# A nanobody against a Rhodanobacteraceae carrier domain

The target was a carrier domain-containing protein from Rhodanobacteraceae.

Target sequence: MTEPQSIDAIRDQVFAIIAKQAKIDVATIRNDSTLKDLGVASLDAIEVIFDIEEHFDIHFPDQGTNFDTDTVQHLIDAVVAAQAAGGEGGAQ

Starting nanobody: QLQLVESGGGLVQAGGSMRLSCAASGSYDFTYSGWHRQAPGKQRELVAAIYGEAIGYDDSVKGRFTISRDNTKNTVYLQMNSLKVEDTAVYYCARSARDLEPRRYWGQGTQVTVSS

The predicted pose of the binder on its target:
Amino acid sequence: MTEPQSIDAIRDQVFAIIAKQAKIDVATIRNDSTLKDLGVASLDAIEVIFDIEEHFDIHFPDQGTNFDTDTVQHLIDAVVAAQAAGGEGGAQ
Amino acid sequence: QLQLVESGGGLVQAGGSMRLSCAASGSYDFTYSGWHRQAPGKQRELVAAIYGEAIGYDDSVKGRFTISRDNTKNTVYLQMNSLKVEDTAVYYCARSARDLEPRRYWGQGTQVTVSS
């Protein structure tokens, strides 16, 4: 079974976006890190979310998101979910 | 095409208050709204942003600036209190919505000058 450009590729790209915005070494980021643990202030967290949306051409839900307490893994999962639900829904 | 029109800038004494507005030319499902500023000779910096219900501020403006929006008027605001000379800059509105290209639109900027 092949899983092309999937979770690992999304993770690497999310890590790169976070590292760029937070001006930190990408090697310090883990799936279970929170943006708060990485020292990302609330304003920078909003920019991270927007950069992720722009990069993957998705939209996250407007409500219920808590960027201060969400892990990087939660962001990765949200990207996967948004791609499945967004502009490329499984038309049949 | 979306146009963002900033207003409310001008000259104000240090310690004073000013409210900036950024009105959109159309009705969109805006997900991101932010205010940036650029002082002479400096890089543009983000000072406040809204994403969904999340709001963030740069440390230099926390407690003094408040970003808000009125979705019925397609407008985002920046209330600036206790202004300092260091707040002098051109302030730019940036907004994004799901179906817009480019994803982030910018206003033309409004000058805020704080005199001591």
């Amino acid at each position: 079974m092949t899983e092309p450009q999937s979770i690992d590729a999304i993770r690497d790209q999310v890590f790169a976006i976070i590292a760029k915005q937070a001006k930190i070494d990408v090697a310090t980021i883990r799936n279970d890190s929170t943006l708060k643990d990485l020292g990302v202030a609330s304003l920078d967290a909003i920019e991270v979310i927007f950069d992720i949306e722009e990069h993957f051409d998705i939209h996250f839900p407007d409500q219920g998101t808590n960027f201060d307490t969400d892990t990087v893994q939660h962001l990765i999962d949200a990207v996967v979910a948004a791609q499945a639900a967004g502009g490329e829904g499984g038309a049949q | 095409q979306l146009q963002l029109v900033e207003s409310g800038g001008g000259l104000v004494q240090a310690g004073g208050s000013m409210r900036l507005s950024c009105a959109a030319s159309g009705s969109y499902d805006f997900t991101y709204s932010g205010w940036h500023r650029q002082a002479p000779g400096k890089q543009r910096e983000l000072v406040a942003a809204i994403y969904g219900e999340a709001i963030g501020y740069d440390d230099s403006v926390k407690g003094r600036f408040t970003i808000s929006r009125d979705n019925t008027k397609n407008t985002v605001y920046l209330q600036m209190n206790s202004l300092k000379v260091e707040d002098t800059a051109v302030y730019y509105c940036a907004r994004s919505a799901r179906d817009l290209e480019p994803r982030r639109y910018w206003g033309q900027g409004t000058q805020v000058t704080v005199s001591s």

The site combined a helical face, where target L43, I46, I49 and F50 lay among the acidic E47, E53 and E54, with a loop carrying D57, H59 and D62. Residues are numbered sequentially along each chain, not by an antibody scheme, and all mutations were in the nanobody. Every structure and binding outcome here was computed, not measured.

At the start, nanobody Y32, L46, Y51, A54, S96 and R104 covered the helical face, while R98 and R103 reached the loop.

## Around target L43, E47 and F50

The first variant carried D58->Y, at a CDR2 position that only grazed target L43. Predicted binding was about the same, and the mutation was not kept. The tyrosine was just as peripheral. Nanobody R103 lost its polar bonds to target D57, I58 and H59, which suggested that they were dispensable or offset by new contacts from nanobody L100 and P102.

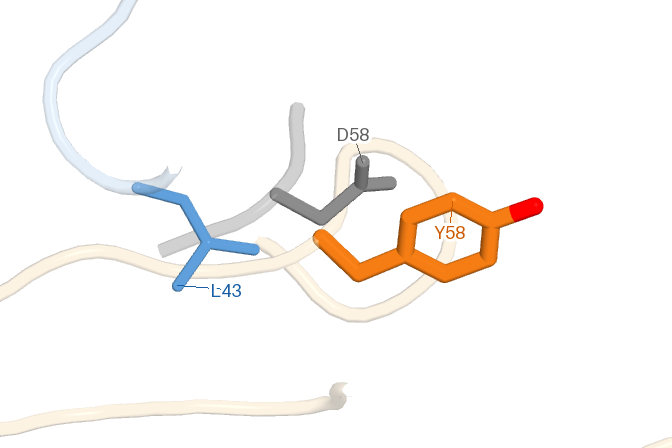
D58->Y beside target L43, with the old side chain gray, the new one orange and target residues blue. Dashes in these pictures mark polar contacts in a single prediction; only those that persist from model to model count as bonds in the text.

In CDR1, T31->Y replaced a threonine that brushed target D62. The calculation had no clear preference, so T31 stayed. The new ring lay against target F50, and nanobody D29 was no longer near the like-charged target D62. The contacts did not explain why neither change helped.

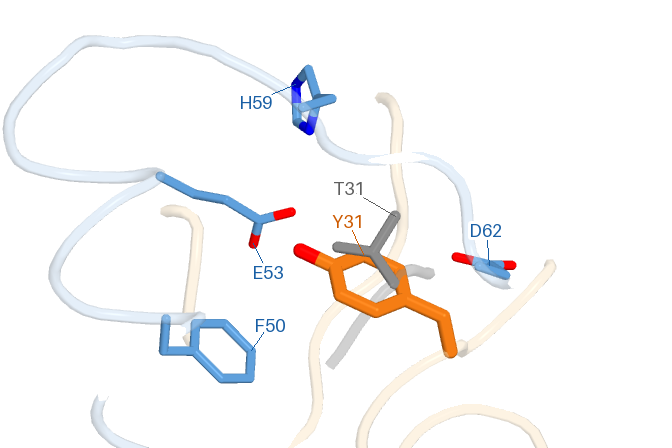
T31->Y with target F50, E53, H59 and D62.

Another variant paired D58->Y, at the edge of target L43, with R104->V in CDR3, where the arginine formed a salt bridge with target E47 and rested on F50. It was predicted to bind worse than the start and was dropped. No reliable pose emerged. Since D58->Y alone had been neutral, the valine was the likelier cause, perhaps because it lacked both reach and positive charge.

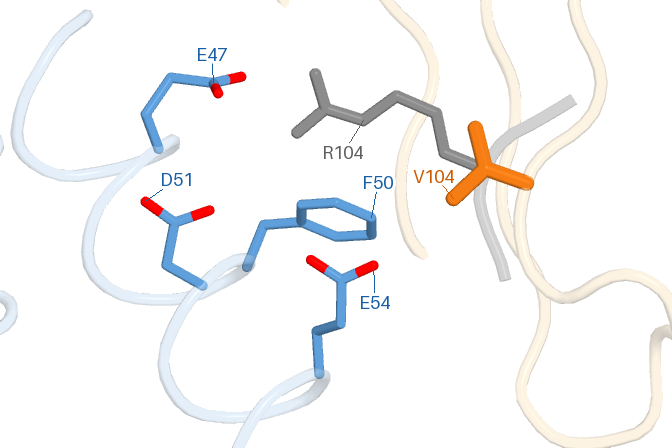
R104->V, with the variant laid onto the earlier design's pose, near target E47, F50, D51 and E54.

## CDR1 and CDR2 on the helical face

The CDR2 mutation A54->M lengthened a side chain that touched target I46 and F67. This variant was a better predicted binder and became the best design so far. The methionine lay against target I46 and I49, and its flexible, nonpolar chain probably covered that hydrophobic patch more fully than a methyl group could.

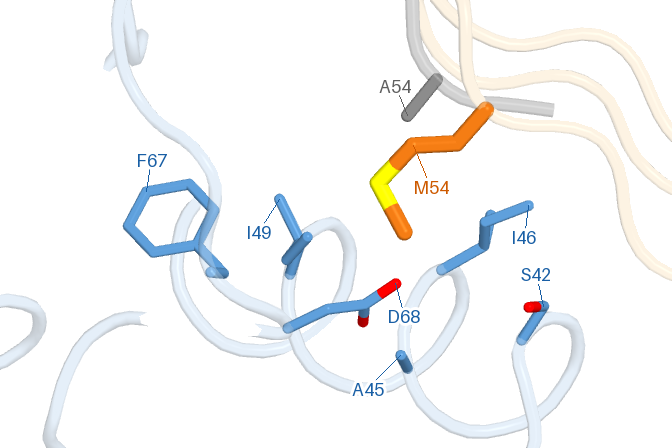
A54->M among target S42, A45, I46, I49, F67 and D68.

On that background, Y32->K replaced a CDR1 tyrosine that contacted target I46, E47 and F50 and hydrogen-bonded to E47. The calculation disfavored it, and it was set aside. The pose shifted, with the lysine forming a salt bridge to target E53 and a hydrogen bond to H59. Nanobody R98 lost its bonds to target F60 and D62, and nanobody R104 its bridge to target E47. The ring had apparently helped hold the nanobody in register.

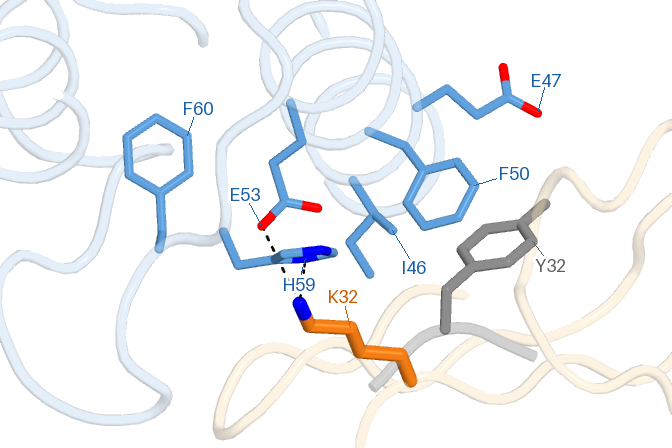
Y32->K with target I46, E47, F50, E53, H59 and F60.

Y32->W exchanged the same tyrosine, on target I46, E47 and F50, for a larger aromatic. The variant was predicted to bind more tightly, and W32 joined M54 in the best design so far. Tryptophan preserved the hydrogen bond to target E47 and the contact with F50. Nanobody R98 gained a hydrogen bond to the target P61 backbone, and nanobody R103 reached target F50. The indole likely suited this spot by offering a broad nonpolar face along with a hydrogen-bond donor.

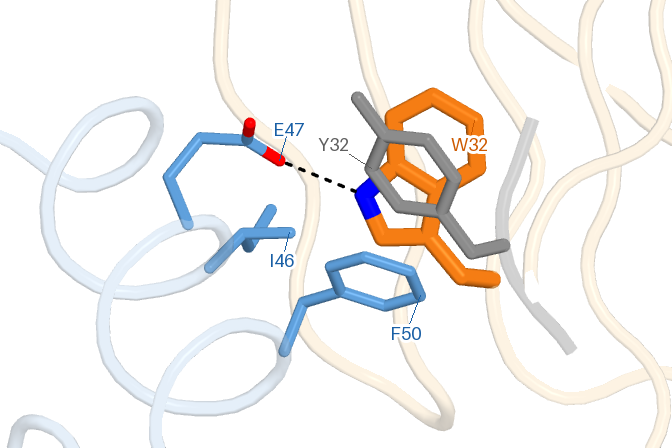
Y32->W against target I46, E47 and F50.

Y57->L altered a CDR2 residue in marginal contact with target L43. It left predicted binding essentially unchanged and was not carried forward. Leucine also only skimmed that residue, so the position seemed to contribute little.

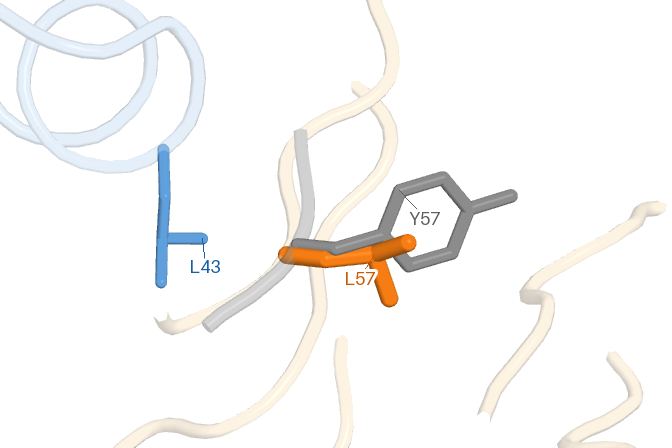
Y57->L beside target L43.

## The CDR3 arginines and the CDR2 rim

R98->L and R104->Y were made together in CDR3. R98 had touched target H59, hydrogen-bonded to the backbone of F60 and P61 and paired with D62, while R104 had engaged target E47 and F50. The variant was predicted to bind far worse than the best design so far, and both arginines were retained. Leucine still touched target H59 and tyrosine target F50, but the polar bonds were gone, and nanobody R103 switched its salt bridge from target D57 to E53. Removing positive charge opposite an acidic surface was probably costly, though neither mutation could be singled out.

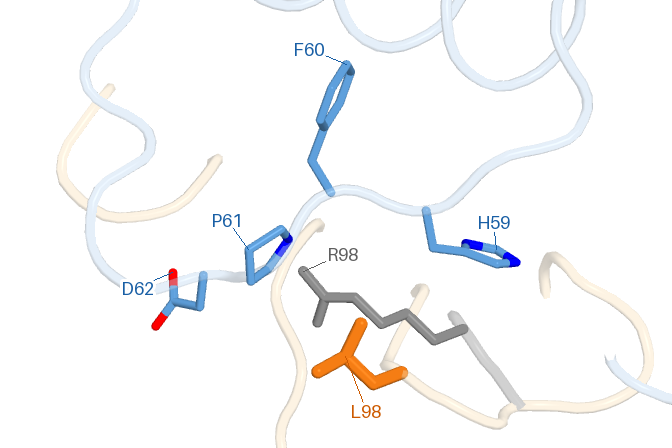
R98->L with target H59, F60, P61 and D62.

In CDR2, I50->Y changed a residue with no consistent target contact. The calculation placed it about level with the best design so far, which stood. The tyrosine only just reached target I46, while nanobody A49 lost its contact there, possibly an even trade.

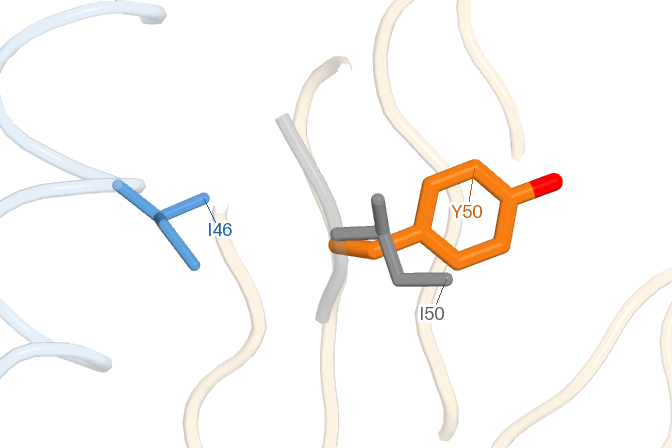
I50->Y near target I46.

R104->K put a different basic residue where arginine met target E47 and F50. Predicted binding hardly moved, and arginine was kept. Lysine stayed on target F50 without forming the salt bridge, suggesting that a long, positive side chain mattered more than that particular bond.

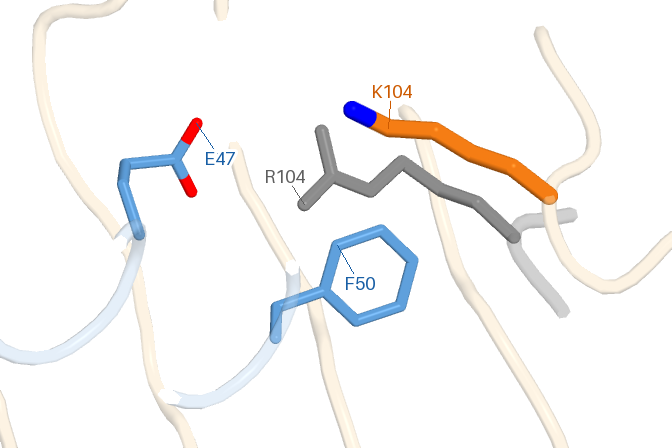
R104->K with target E47 and F50.

Y57->N placed a small polar residue where the CDR2 tyrosine grazed target L43. This was neither a better nor a poorer predicted binder, and it was not adopted. Asparagine made the same faint contact, and nanobody R98 lost its bond to the target P61 backbone at no evident cost. Position 57 appeared tolerant of quite different chemistry.

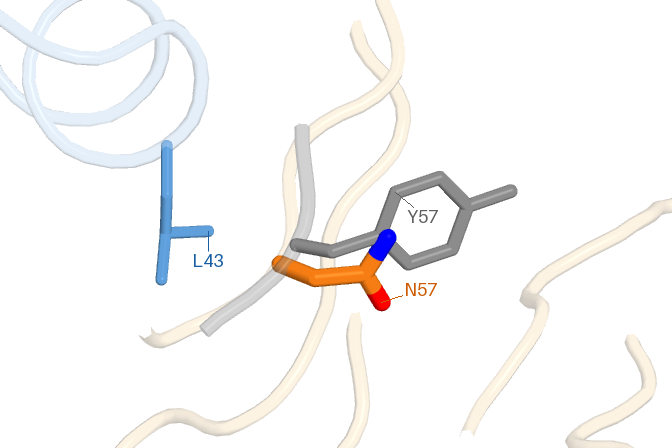
Y57->N beside target L43.

## CDR3 along the target loop and CDR2 over I46

A97->S and E101->K came as a pair in CDR3. The alanine had lightly touched target H59, and the glutamate had sat near the like-charged target D57. The calculation favored this variant, and both mutations entered the best design so far. The new side chains made only glancing contacts, serine with target H59 and lysine with target D57 and H59. Around them, nanobody R98 and L100 gained backbone hydrogen bonds to target H59, and nanobody P102 met target E53, while nanobody R103 let go of target F50, E54 and D57. Relief of charge repulsion may have let CDR3 resettle, but neither mutation was tested alone.

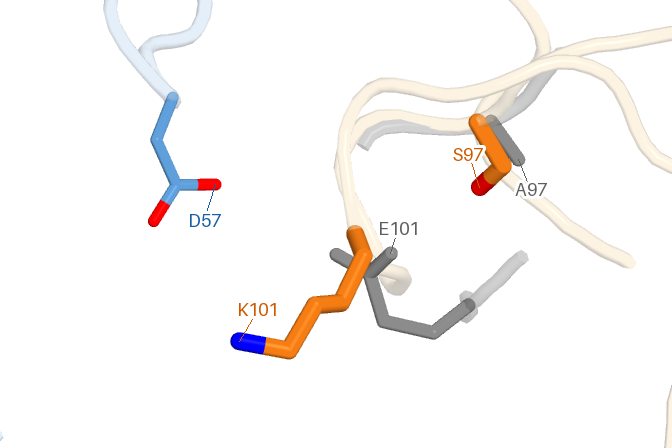
E101->K and A97->S with target D57.

The next variant combined A49->L, at a CDR2 alanine resting on target I46, with K101->H, at the lysine skirting target D57 and H59. It was a far poorer predicted binder and was discarded. The nanobody could not be placed with confidence, so there were no contacts to show whether added bulk, lost charge or both were responsible.

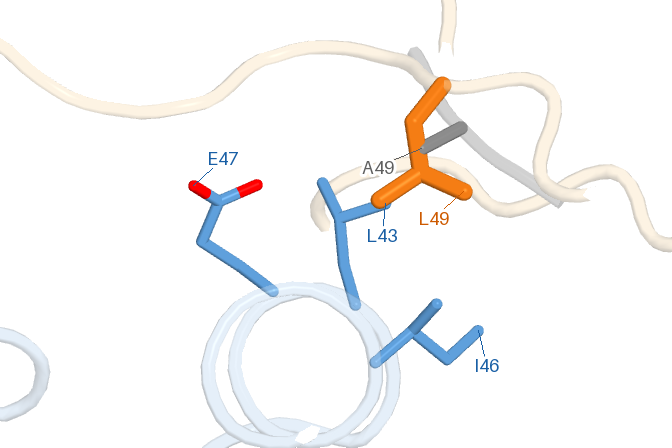
A49->L with target L43, I46 and E47.

L100->A shortened a CDR3 residue whose backbone hydrogen-bonded to target H59. The variant was predicted to bind about as well as the best design so far, and leucine stayed. Alanine kept that bond, as might be expected of a main-chain interaction. Nanobody R98 lost its own backbone bond to target H59, and nanobody P102 traded target I58 for E54.

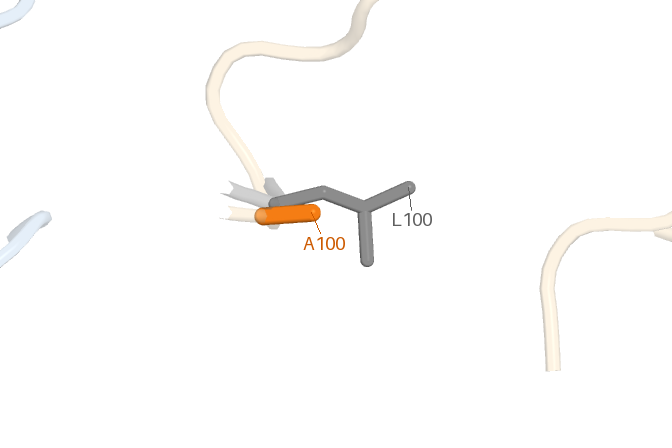
L100->A, with no target residue close enough to be drawn.

R104->K was tried again, now alongside S97 and K101, with the arginine still on target E47 and F50. The calculation was indifferent, and R104 remained. This time lysine kept both the salt bridge and the packing, and nanobody P102 picked up target E54. Either long basic residue seemed adequate.

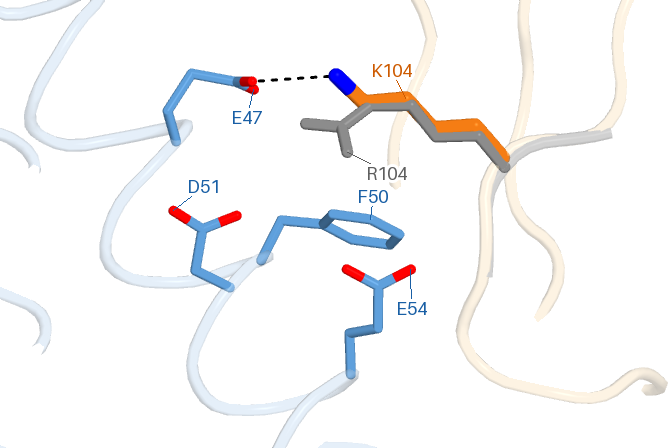
R104->K among target E47, F50, D51 and E54.

A49->L was then made alone, enlarging the alanine that sat against target I46. The variant was predicted to bind far more weakly and was rejected. Leucine touched target L43 and I46, but nanobody M54 lost contact with target A45 and D68, and nanobody R98 lost its backbone bond to target H59. The extra bulk probably wedged a close-fitting surface apart. This mutation could by itself have accounted for the earlier result with K101->H.

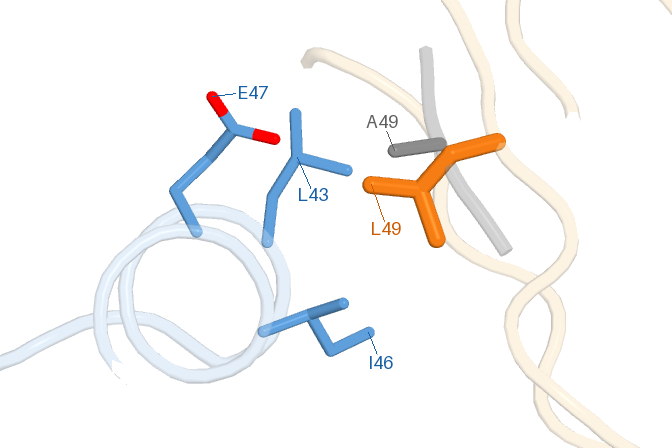
A49->L against target L43, I46 and E47.

W32->I and A49->I replaced the tryptophan that bonded to target E47 and lay on F50, together with the alanine on target I46. The calculation strongly disfavored the pair, which was not kept. No dependable pose was found. Losing the aromatic ring and crowding position 49 were both plausible causes given earlier variants, but their effects could not be separated.

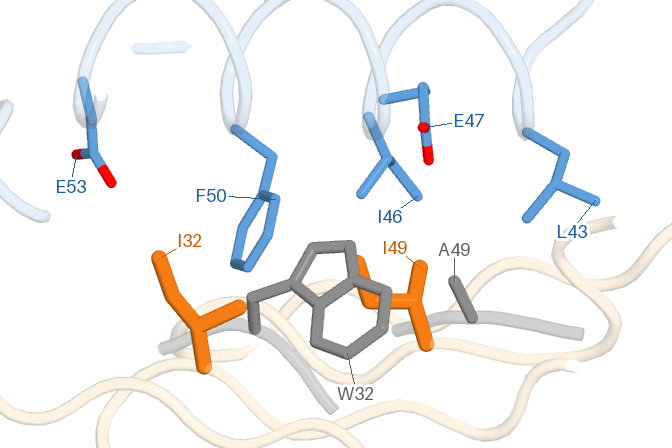
W32->I and A49->I with target L43, I46, E47, F50 and E53.

## The whole interface

The best design overall carried Y32->W, A54->M, A97->S and E101->K. It was predicted to bind far better than the start, with a confidently modelled interface.

Final nanobody: QLQLVESGGGLVQAGGSMRLSCAASGSYDFTWSGWHRQAPGKQRELVAAIYGEMIGYDDSVKGRFTISRDNTKNTVYLQMNSLKVEDTAVYYCARSSRDLKPRRYWGQGTQVTVSS

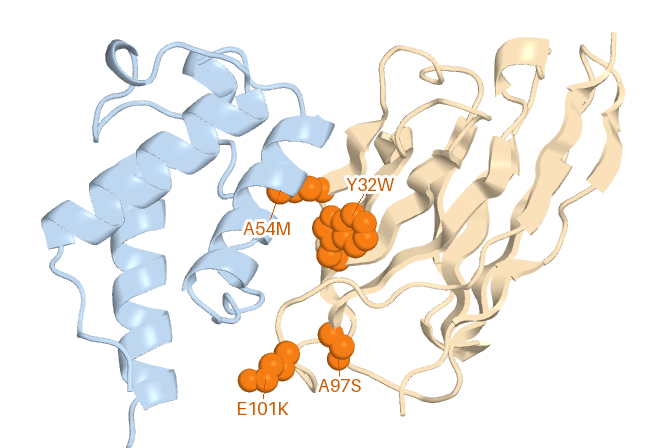
The final complex, with the target pale blue, the nanobody pale orange and side chains that differ from the start as orange spheres.

On the helical face, the predictions favored an aromatic hydrogen-bond donor at nanobody position 32, tryptophan over tyrosine, to meet target E47 and F50. They preferred a long, nonpolar methionine at 54, over target I46 and I49, but a small alanine at 49. Nanobody L46, Y51 and S96 also contacted this face but were never varied.

In CDR3, the predictions favored positive charge opposite the acidic target: arginine at 98 for target D62 and the nearby backbone, arginine or lysine at 104 for target E47 and F50, and lysine at 101 together with serine at 97. The evidence for 97, 98 and 101 came only from paired mutations. Target H59 was held partly by the CDR3 backbone, and the changes tried at nanobody positions 31, 50, 57, 58 and 100 made little difference.

The predictions argued against extra bulk at nanobody position 49, losing the ring at 32, and stripping the long basic side chains from 98 and 104. An acidic residue facing target D57 was probably also best avoided.